Q: What are the starting sequences, and how does the binder sit?

A: The target is a response regulator transcription factor from Chitinophaga, possibly just one domain of it: MKRILVIEDDLLMIHVVELIIQKEGHHADLAYNGKEAAMLLGTYDYDLVIADLKLPFPYLDDLSAQLRNQRARRPMPVILVLPAYFVMDSISSWFGMEAEEIIIRPFSPVELTSKIQALLN

The starting design is an 89-residue minibinder: MKEYKKKLEELKEKAEEFKKEGEEMKEKYGEDDVEINDFIENVTVLIYEIDWVYNGDEEDEKNLKKIQELVEEFKEKLIELKEKKEREA

Backbone model:
């Protein structure tokens, strides 16, 4: 069992992702915004972060700082979930961070679980 | 297993209808509308999730209940989206 942080501001999509994670036997903490995500990252150690980033995303600067701080102390891979219309130049201007994997919406549960397994193995 | 899978099939049919309605809105209100495209993408993931649960080896009433709740919430979101786009048109 691993601890996974899901960062997703869509109230329905976050629970869709939660079900996938739980069915694979992992624990999901849910953050609906950057403030909640930063608080959880300051409270718990995570084995993986799944971030579904939409513009504008509140508290993005705080989130980026917490992600960098935890990644500096220990391995914590990041999966970015992006909409099909996303432009790569926007990623670099927003985060200043690297993600180990990118998934484009819409995605299948098999696609997400395969990437989770590869990163947590 | 027959009743469990029948319920999942019915839930998938509902989600597919929501997706169809989203595509009709996309044609009506614009191919580049972010809110409509997000809805279509998100309900598509839900449809894949229902299939994934359907093809699982075990009946899981907790997963069925969760999917039932999600389908109802996507329905409500679709209604809200339609009303918003009608007001903005």
């Amino acid at each position: 069992m691993k601890r996974i942080l899901v960062i997703e501001d869509d109230l329905l999509m976050i629970h869709v992702v939660e079900l996938i994670i739980q069915k694979e036997g992992h624990h999901a903490d849910l953050a609906y915004n950057g403030k909640e995500a930063a608080m959880l990252l300051g409270t718990y150690d995570y084995d993986l972060v799944i971030a579904d980033l939409k513009l504008p995303f509140p508290y993005l600067d705080d989130l980026s700082a917490q992600l960098r701080n935890q990644r500096a102390r220990r391995p914590m891979p990041v999966i970015l979930v992006l909409p099909a219309y996303f432009v790569m130049d926007s990623i670099s201007s927003w985060f200043g961070m690297e993600a180990e994997e990118i998934i484009i919406r819409p995605f299948s549960p098999v696609e997400l679980t395969s990437k989770i397994q590869a990163l947590l193995n | 297993m027959k009743e469990y899978k029948k319920k999942l099939e019915e839930l998938k049919e509902k989600a597919e209808e929501f997706k169809k309605e989203g595509e009709e809105m996309k044609e009506k209100y614009g191919e580049d509308d972010v809110e409509i495209n997000d809805f279509i993408e998100n309900v598509t993931v839900l449809i894949y999730e229902i299939d994934w649960v359907y093809n699982g080896d075990e009946e899981d009433e907790k997963n069925l209940k969760k999917i039932q709740e999600l389908v109802e919430e996507f329905k409500e979101k679709l209604i809200e989206l339609k009303e918003k786009k009608e007001r903005e048109a």

All structures and outcomes here come from computation, and none from laboratory measurement. The binder's helix 2 lies across target Met13, Val16 and the loop from Arg105 to Ser108, with polar contacts around Arg105 at one end and binder Trp52 against the target's helices at the other. Helix 3 rests beside target Leu12, His15, Val16 and Leu19.

Q: Binder Thr44, in helix 2, rests on target Pro106. What does T44L do?

A: It comes out far behind in the prediction. No reliable binding pose emerges, which suggests too little room for leucine against this loop.

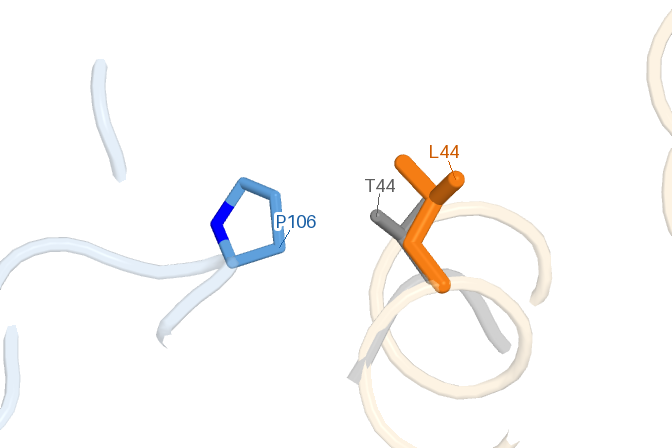
T44L beside target Pro106, with the old side chain gray, the new one orange and target residues blue. These views use one predicted model apiece and draw its polar contacts as dashes; the text goes by what most predictions agree on, which may be fewer bonds.

Q: Binder Leu46 grazes target Val16, while Phe74 in helix 3 meets Leu12 and Val16. What about L46F+F74Y?

A: This candidate comes out ahead and becomes the parent sequence, the base for further edits. Phe46 settles on target Val16, and Tyr74 keeps only Leu12. The ring at 46 may cover the hydrophobic valine better, though neither edit can be credited separately.

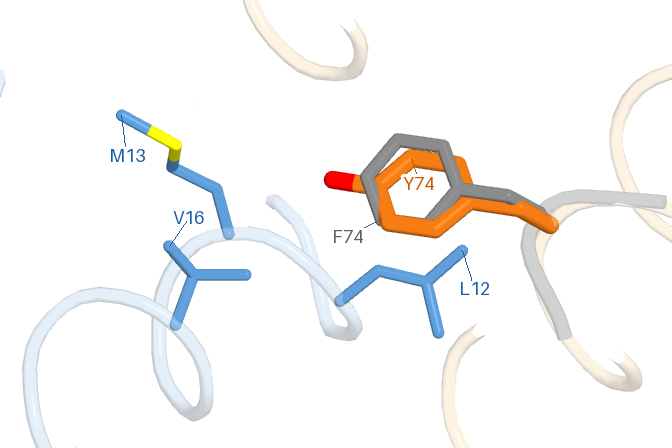
F74Y with target Leu12, Met13 and Val16.

Q: Binder Glu49 lies against target Val16 and Leu19. How does E49P fare?

A: The prediction puts it far behind. Pro49 retains only Leu19, and binder Asp38 and Glu41 lose their salt bridges to target Arg105. Proline lacks a backbone amide hydrogen and probably distorts helix 2.

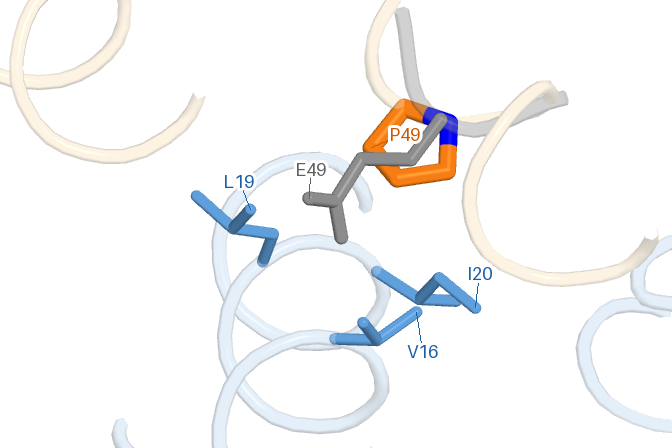
E49P near target Val16, Leu19 and Ile20, with the old binder overlaid on the new pose.

Q: Binder Asn42 hydrogen-bonds to target Asp10 and Arg105 and touches Met13. What if it changes along with Glu49, in N42Q+E49S?

A: The pair comes out behind. Gln42 keeps Asp10 and Met13 but misses the Arg105 bond, and little Ser49 only skims the hydrophobic surface. Either loss could matter.

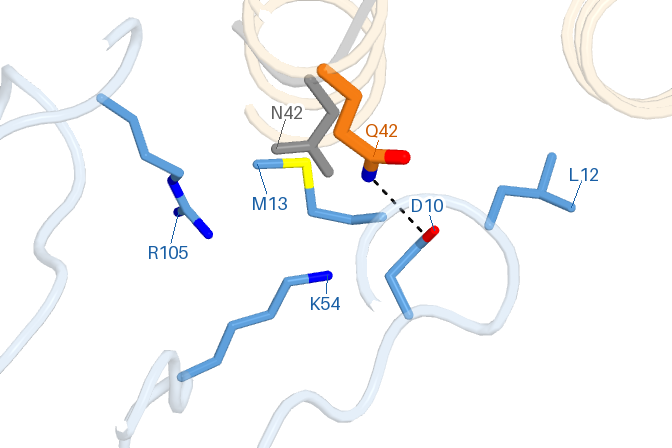
N42Q among target Asp10, Met13, Lys54 and Arg105.

Q: Early in helix 2, binder Val34 brushes target Tyr85 and Asn37 has no lasting contact. What comes of V34K+N37L?

A: It moves ahead in the prediction, and both edits carry forward. Lys34 and Leu37 each lie against target Tyr85, while binder Asp38 gains packing and a hydrogen bond there. Leucine and the carbon stem of lysine plausibly both suit an aromatic ring.

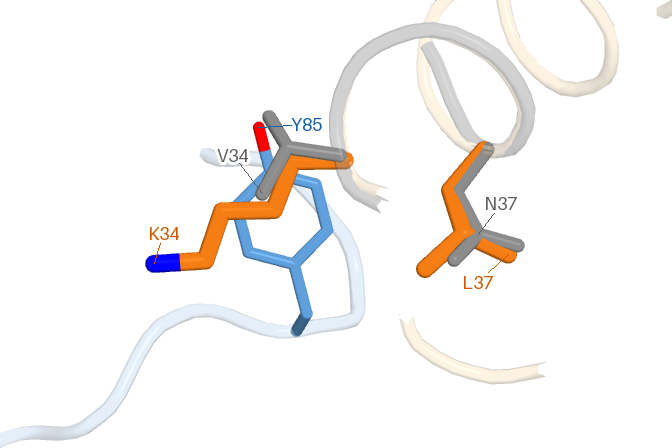
V34K+N37L around target Tyr85.

Q: With binder Leu37 now on target Tyr85, what does L37Y do?

A: It falls behind. Tyr37 still reaches the ring, but binder Asp38 loses its hold on Tyr85, and Glu41 its hydrogen bond to the target's Ala84 backbone. The bulkier residue may push this loop away.

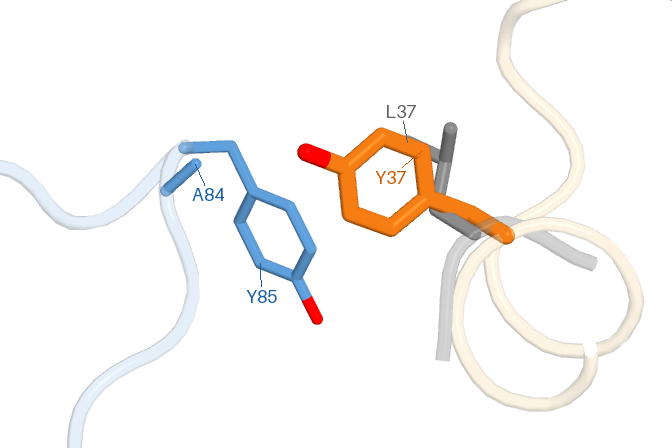
L37Y beside target Ala84 and Tyr85.

Q: Binder Asp38 bonds to target Tyr85 and forms a salt bridge with Arg105, while Tyr48 covers Phe107 and Ser108. And D38W+Y48T?

A: That candidate lands far behind. Trp38 meets target Asp10, Lys54 and Arg105 without a salt bridge, and Thr48 touches Pro109 instead of its old partners. Binder Lys34 and Leu37 also leave Tyr85. The pair seems to loosen two separate footholds.

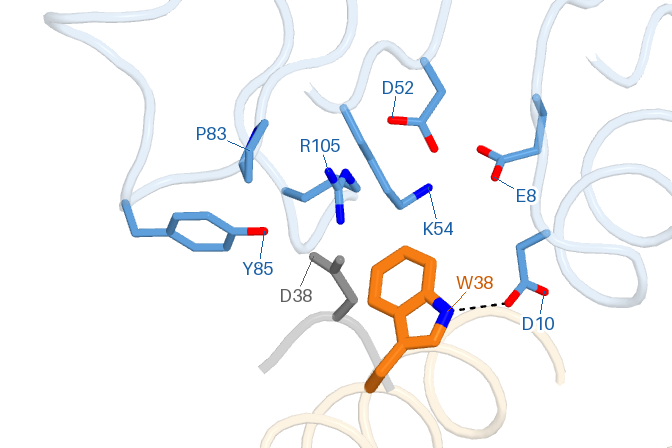
D38W near target Asp10, Lys54, Tyr85 and Arg105.

Q: Binder Trp52 spans target Ile20, Lys23, Pro109 and Thr113. What happens when it changes together with Asp38, in D38W+W52M?

A: The prediction is far behind the parent sequence. It yields no trustworthy pose to inspect, but losing both a salt bridge and a broad ring could explain that.

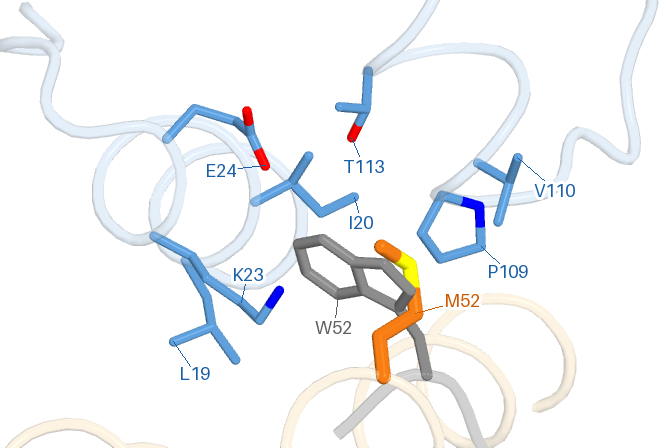
W52M with target Ile20, Lys23, Pro109 and Thr113.

Q: Binder Glu49 still lies on target Val16 and Leu19. How about E49Y?

A: This comes out ahead and joins the parent sequence. Tyr49 keeps both contacts and adds target Ile20 and Pro109. All four are nonpolar, so a large ring likely suits them better than a charged carboxylate. Binder Asp38 also picks up target Lys54.

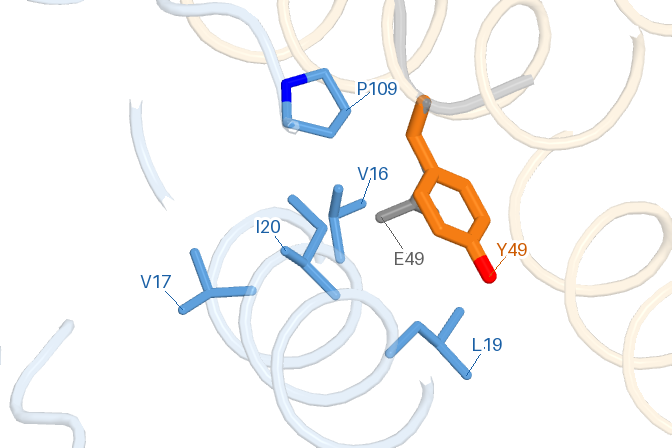
E49Y among target Val16, Leu19, Ile20 and Pro109.

Q: Binder Phe46 sits on target Val16, and Tyr74 on Leu12. Where does F46N+Y74H end up?

A: Far behind in the prediction. Both new residues keep those partners, although binder Asn42 loses its bond to target Arg105. Smaller, more polar side chains probably make poorer cover for these hydrophobic residues.

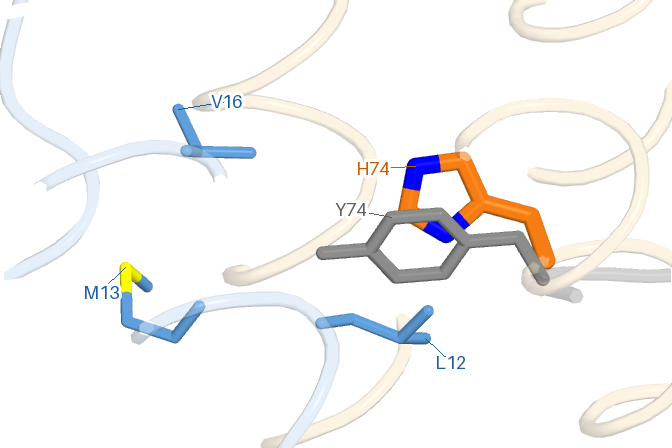
Y74H with target Leu12, Met13 and Val16.

Q: Binder Asn63, in helix 3, hardly reaches target Leu19. What does N63L change?

A: The prediction stays about level, and the parent sequence keeps Asn63. Leu63 does contact target Leu19, but binder Lys66 loses that residue and Leu70 loses target Leu12, so the gain may be offset.

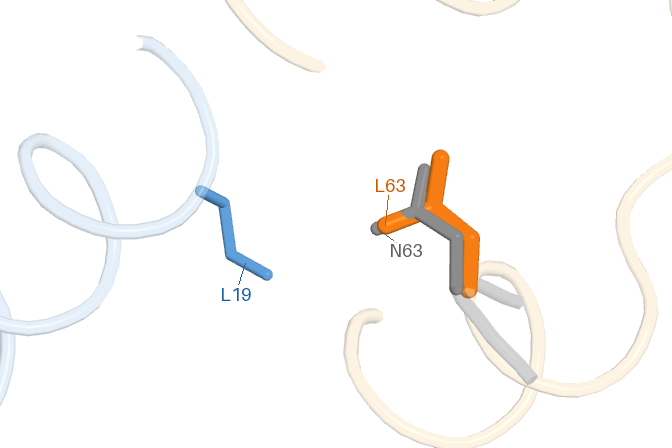
N63L next to target Leu19.

Q: Binder Asp38 engages target Lys54, Tyr85 and Arg105, and Val45 nestles against Met13, Pro106 and Phe107. What of D38L+V45I?

A: It comes out behind. Leu38 touches Lys54 and Tyr85 but cannot make the hydrogen bond or salt bridge. Ile45 keeps valine's partners, yet binder Glu41 and Phe46 lose packing. Lost charge, extra bulk or both could be responsible.

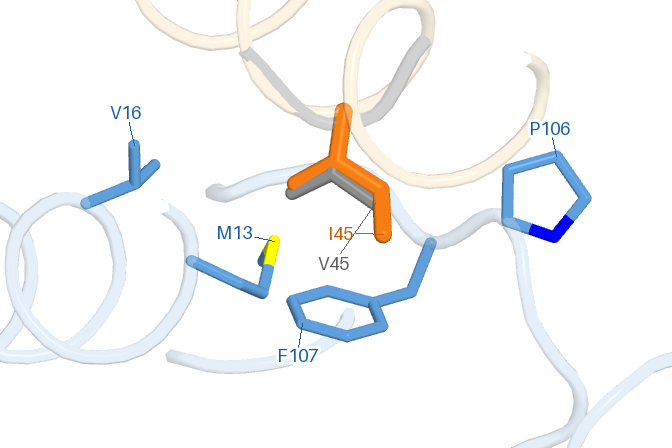
V45I with target Met13, Val16, Pro106 and Phe107.

Q: Binder Phe46 covers target Val16, and Trp52 reaches from Ile20 to Thr113. How does F46I+W52F do?

A: It drops far behind. The pose shifts, with Ile46 moving to target Leu12 and Phe52 gaining Leu19 but losing Thr113. Binder Asp38 also loses its salt bridge. The larger rings may help hold the helix in register.

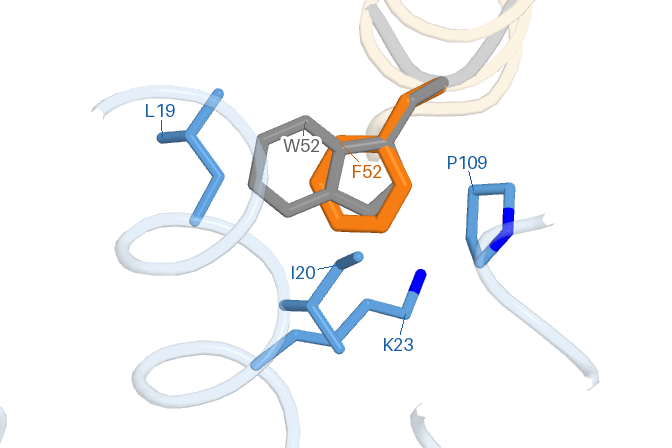
W52F near target Leu19, Ile20, Lys23 and Pro109, with the old binder superimposed on the new pose.

Q: Binder Val45 faces target Met13, Pro106 and Phe107. What is predicted for V45Y?

A: It finishes far behind, without a dependable pose. Tyrosine is probably too large for this central position.

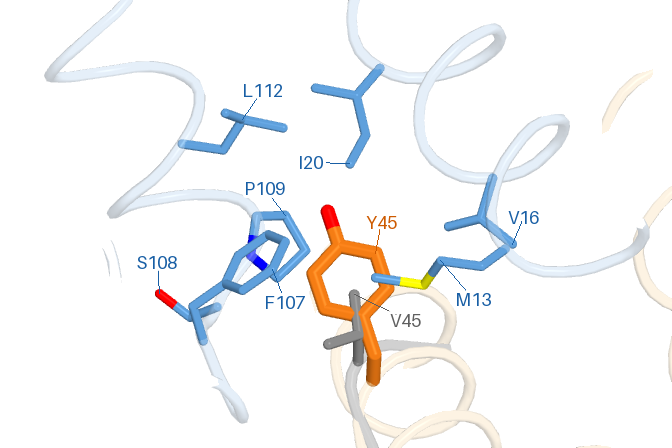
V45Y with target Met13, Val16, Phe107 and Pro109.

Q: And V45W, replacing the same valine against the same three target residues?

A: That is also far behind. Trp45 touches target Met13, Val16 and Phe107 and hydrogen-bonds to the Phe107 backbone, but binder Asp38 loses Lys54 and Arg105. A big ring here seems to make its contacts at the expense of others.

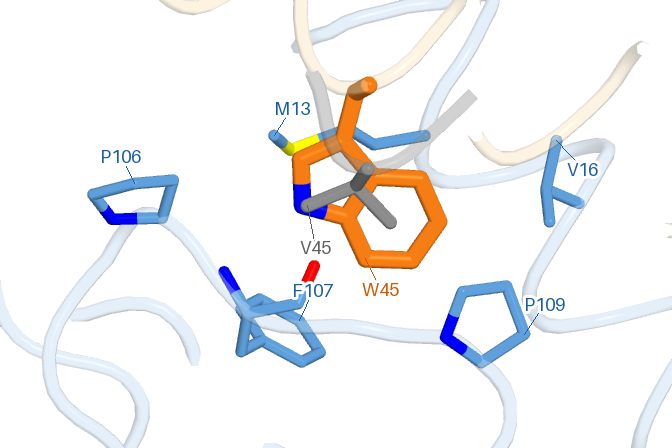
V45W among target Met13, Val16, Pro106 and Phe107.

Q: Binder Thr44 still rests on target Pro106. What about T44S?

A: The prediction is essentially unchanged, and Thr44 stays. Serine keeps the Pro106 contact. Taken with the leucine result, this suggests that small size matters more than threonine's methyl group.

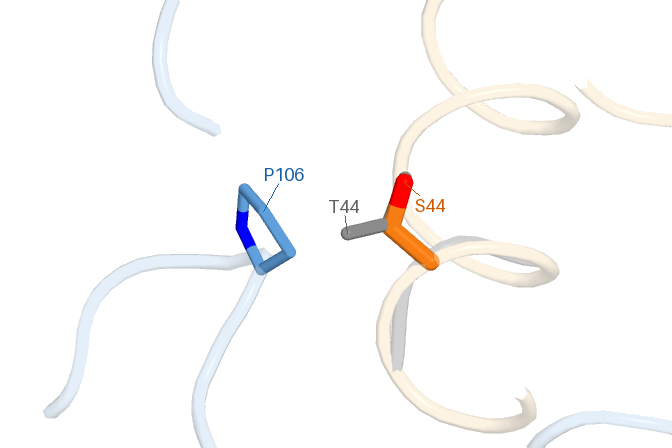
T44S beside target Pro106.

Q: Binder Lys34 lies on target Tyr85, and Leu70 in helix 3 on Leu12. How does K34E+L70V compare?

A: It trails the parent sequence. Glu34 still touches Tyr85, while the shorter Val70 leaves Leu12 and only grazes target Val16. Lost reach is a plausible cause, but the charge reversal may contribute.

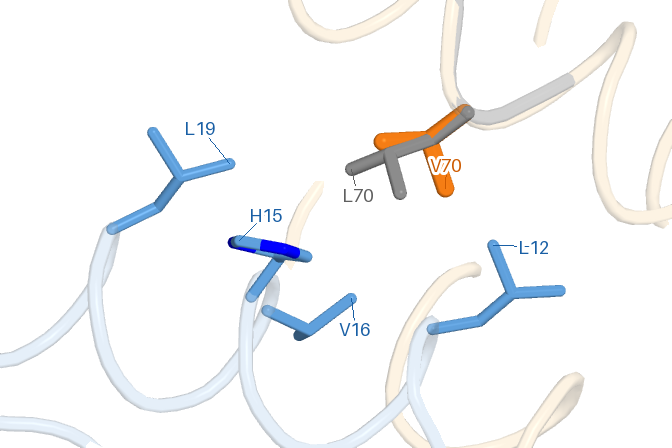
L70V near target Leu12, His15, Val16 and Leu19.

Q: With binder Val45 on target Met13, Pro106 and Phe107, and Leu70 on Leu12, what does V45I+L70F give?

A: This candidate comes out behind. Phe70 spreads over target Leu12, His15, Val16 and Leu19, and Ile45 keeps valine's partners. However, binder Glu41 loses target Pro106 and Phe46 loses Val16, as in the other Ile45 candidate. That hints at crowding by isoleucine, though it is never tried alone.

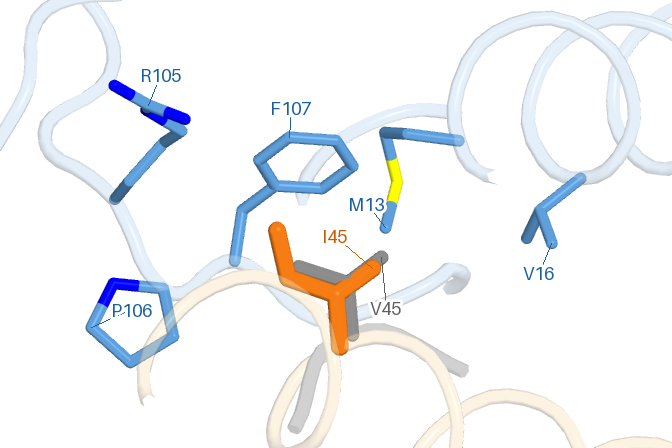
V45I against target Met13, Pro106 and Phe107.

Q: Binder Asn42 bonds to target Asp10 and Arg105, and Tyr74 touches Leu12. What about N42E+Y74F?

A: The prediction places it behind. Glu42 forms salt bridges with target Lys54 and Arg105 but sits close to the negative Asp10, while Phe74 keeps Leu12. Repulsion may outweigh the bridges, or the lost tyrosine hydroxyl may matter.

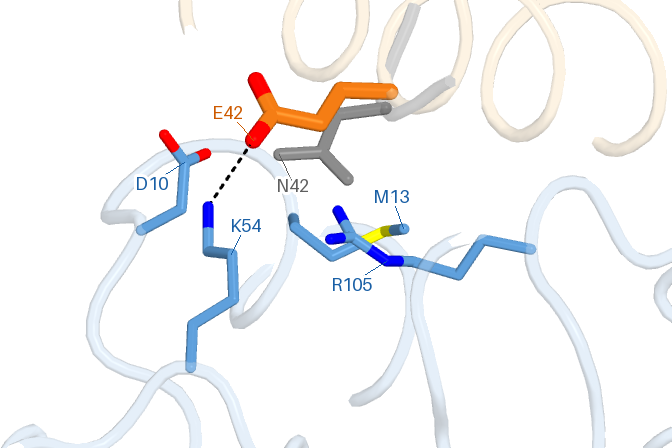
N42E among target Asp10, Met13, Lys54 and Arg105.

Q: Which design is best overall?

A: The one carrying V34K+N37L+L46F+E49Y+F74Y comes out far ahead of the start in the prediction, with a confidently modelled interface: MKEYKKKLEELKEKAEEFKKEGEEMKEKYGEDDKEILDFIENVTVFIYYIDWVYNGDEEDEKNLKKIQELVEEYKEKLIELKEKKEREA

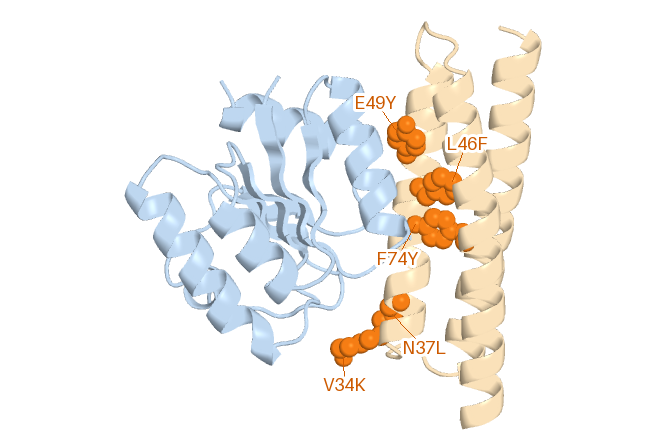
The final complex, with the target pale blue, the binder pale orange and the changed side chains as orange spheres.

Q: What does this target want from a binder?

A: The predictions favor a helix 2 with three kinds of chemistry. At its polar end, binder Asp38 and Glu41 pair with target Arg105, neutral Asn42 bonds to both Asp10 and Arg105, and Lys34 and Leu37 lie on Tyr85. In the middle, against target Pro106, they favor small residues: threonine or serine at 44 and valine at 45. Beyond that, binder Phe46, Tyr48, Tyr49 and Trp52 lay aromatic rings over the largely hydrophobic surface around target Val16, Ile20, Phe107 and Pro109. From helix 3, Leu70 and Tyr74 cover target Leu12.

Single edits argue against leucine at 44, large rings at 45, tyrosine at 37 and proline at 49. Paired edits, less conclusively, argue against removing the acid at 38, lengthening Asn42 or shrinking the aromatic residues. Added contacts do not appear to raise predicted binding when they displace existing ones.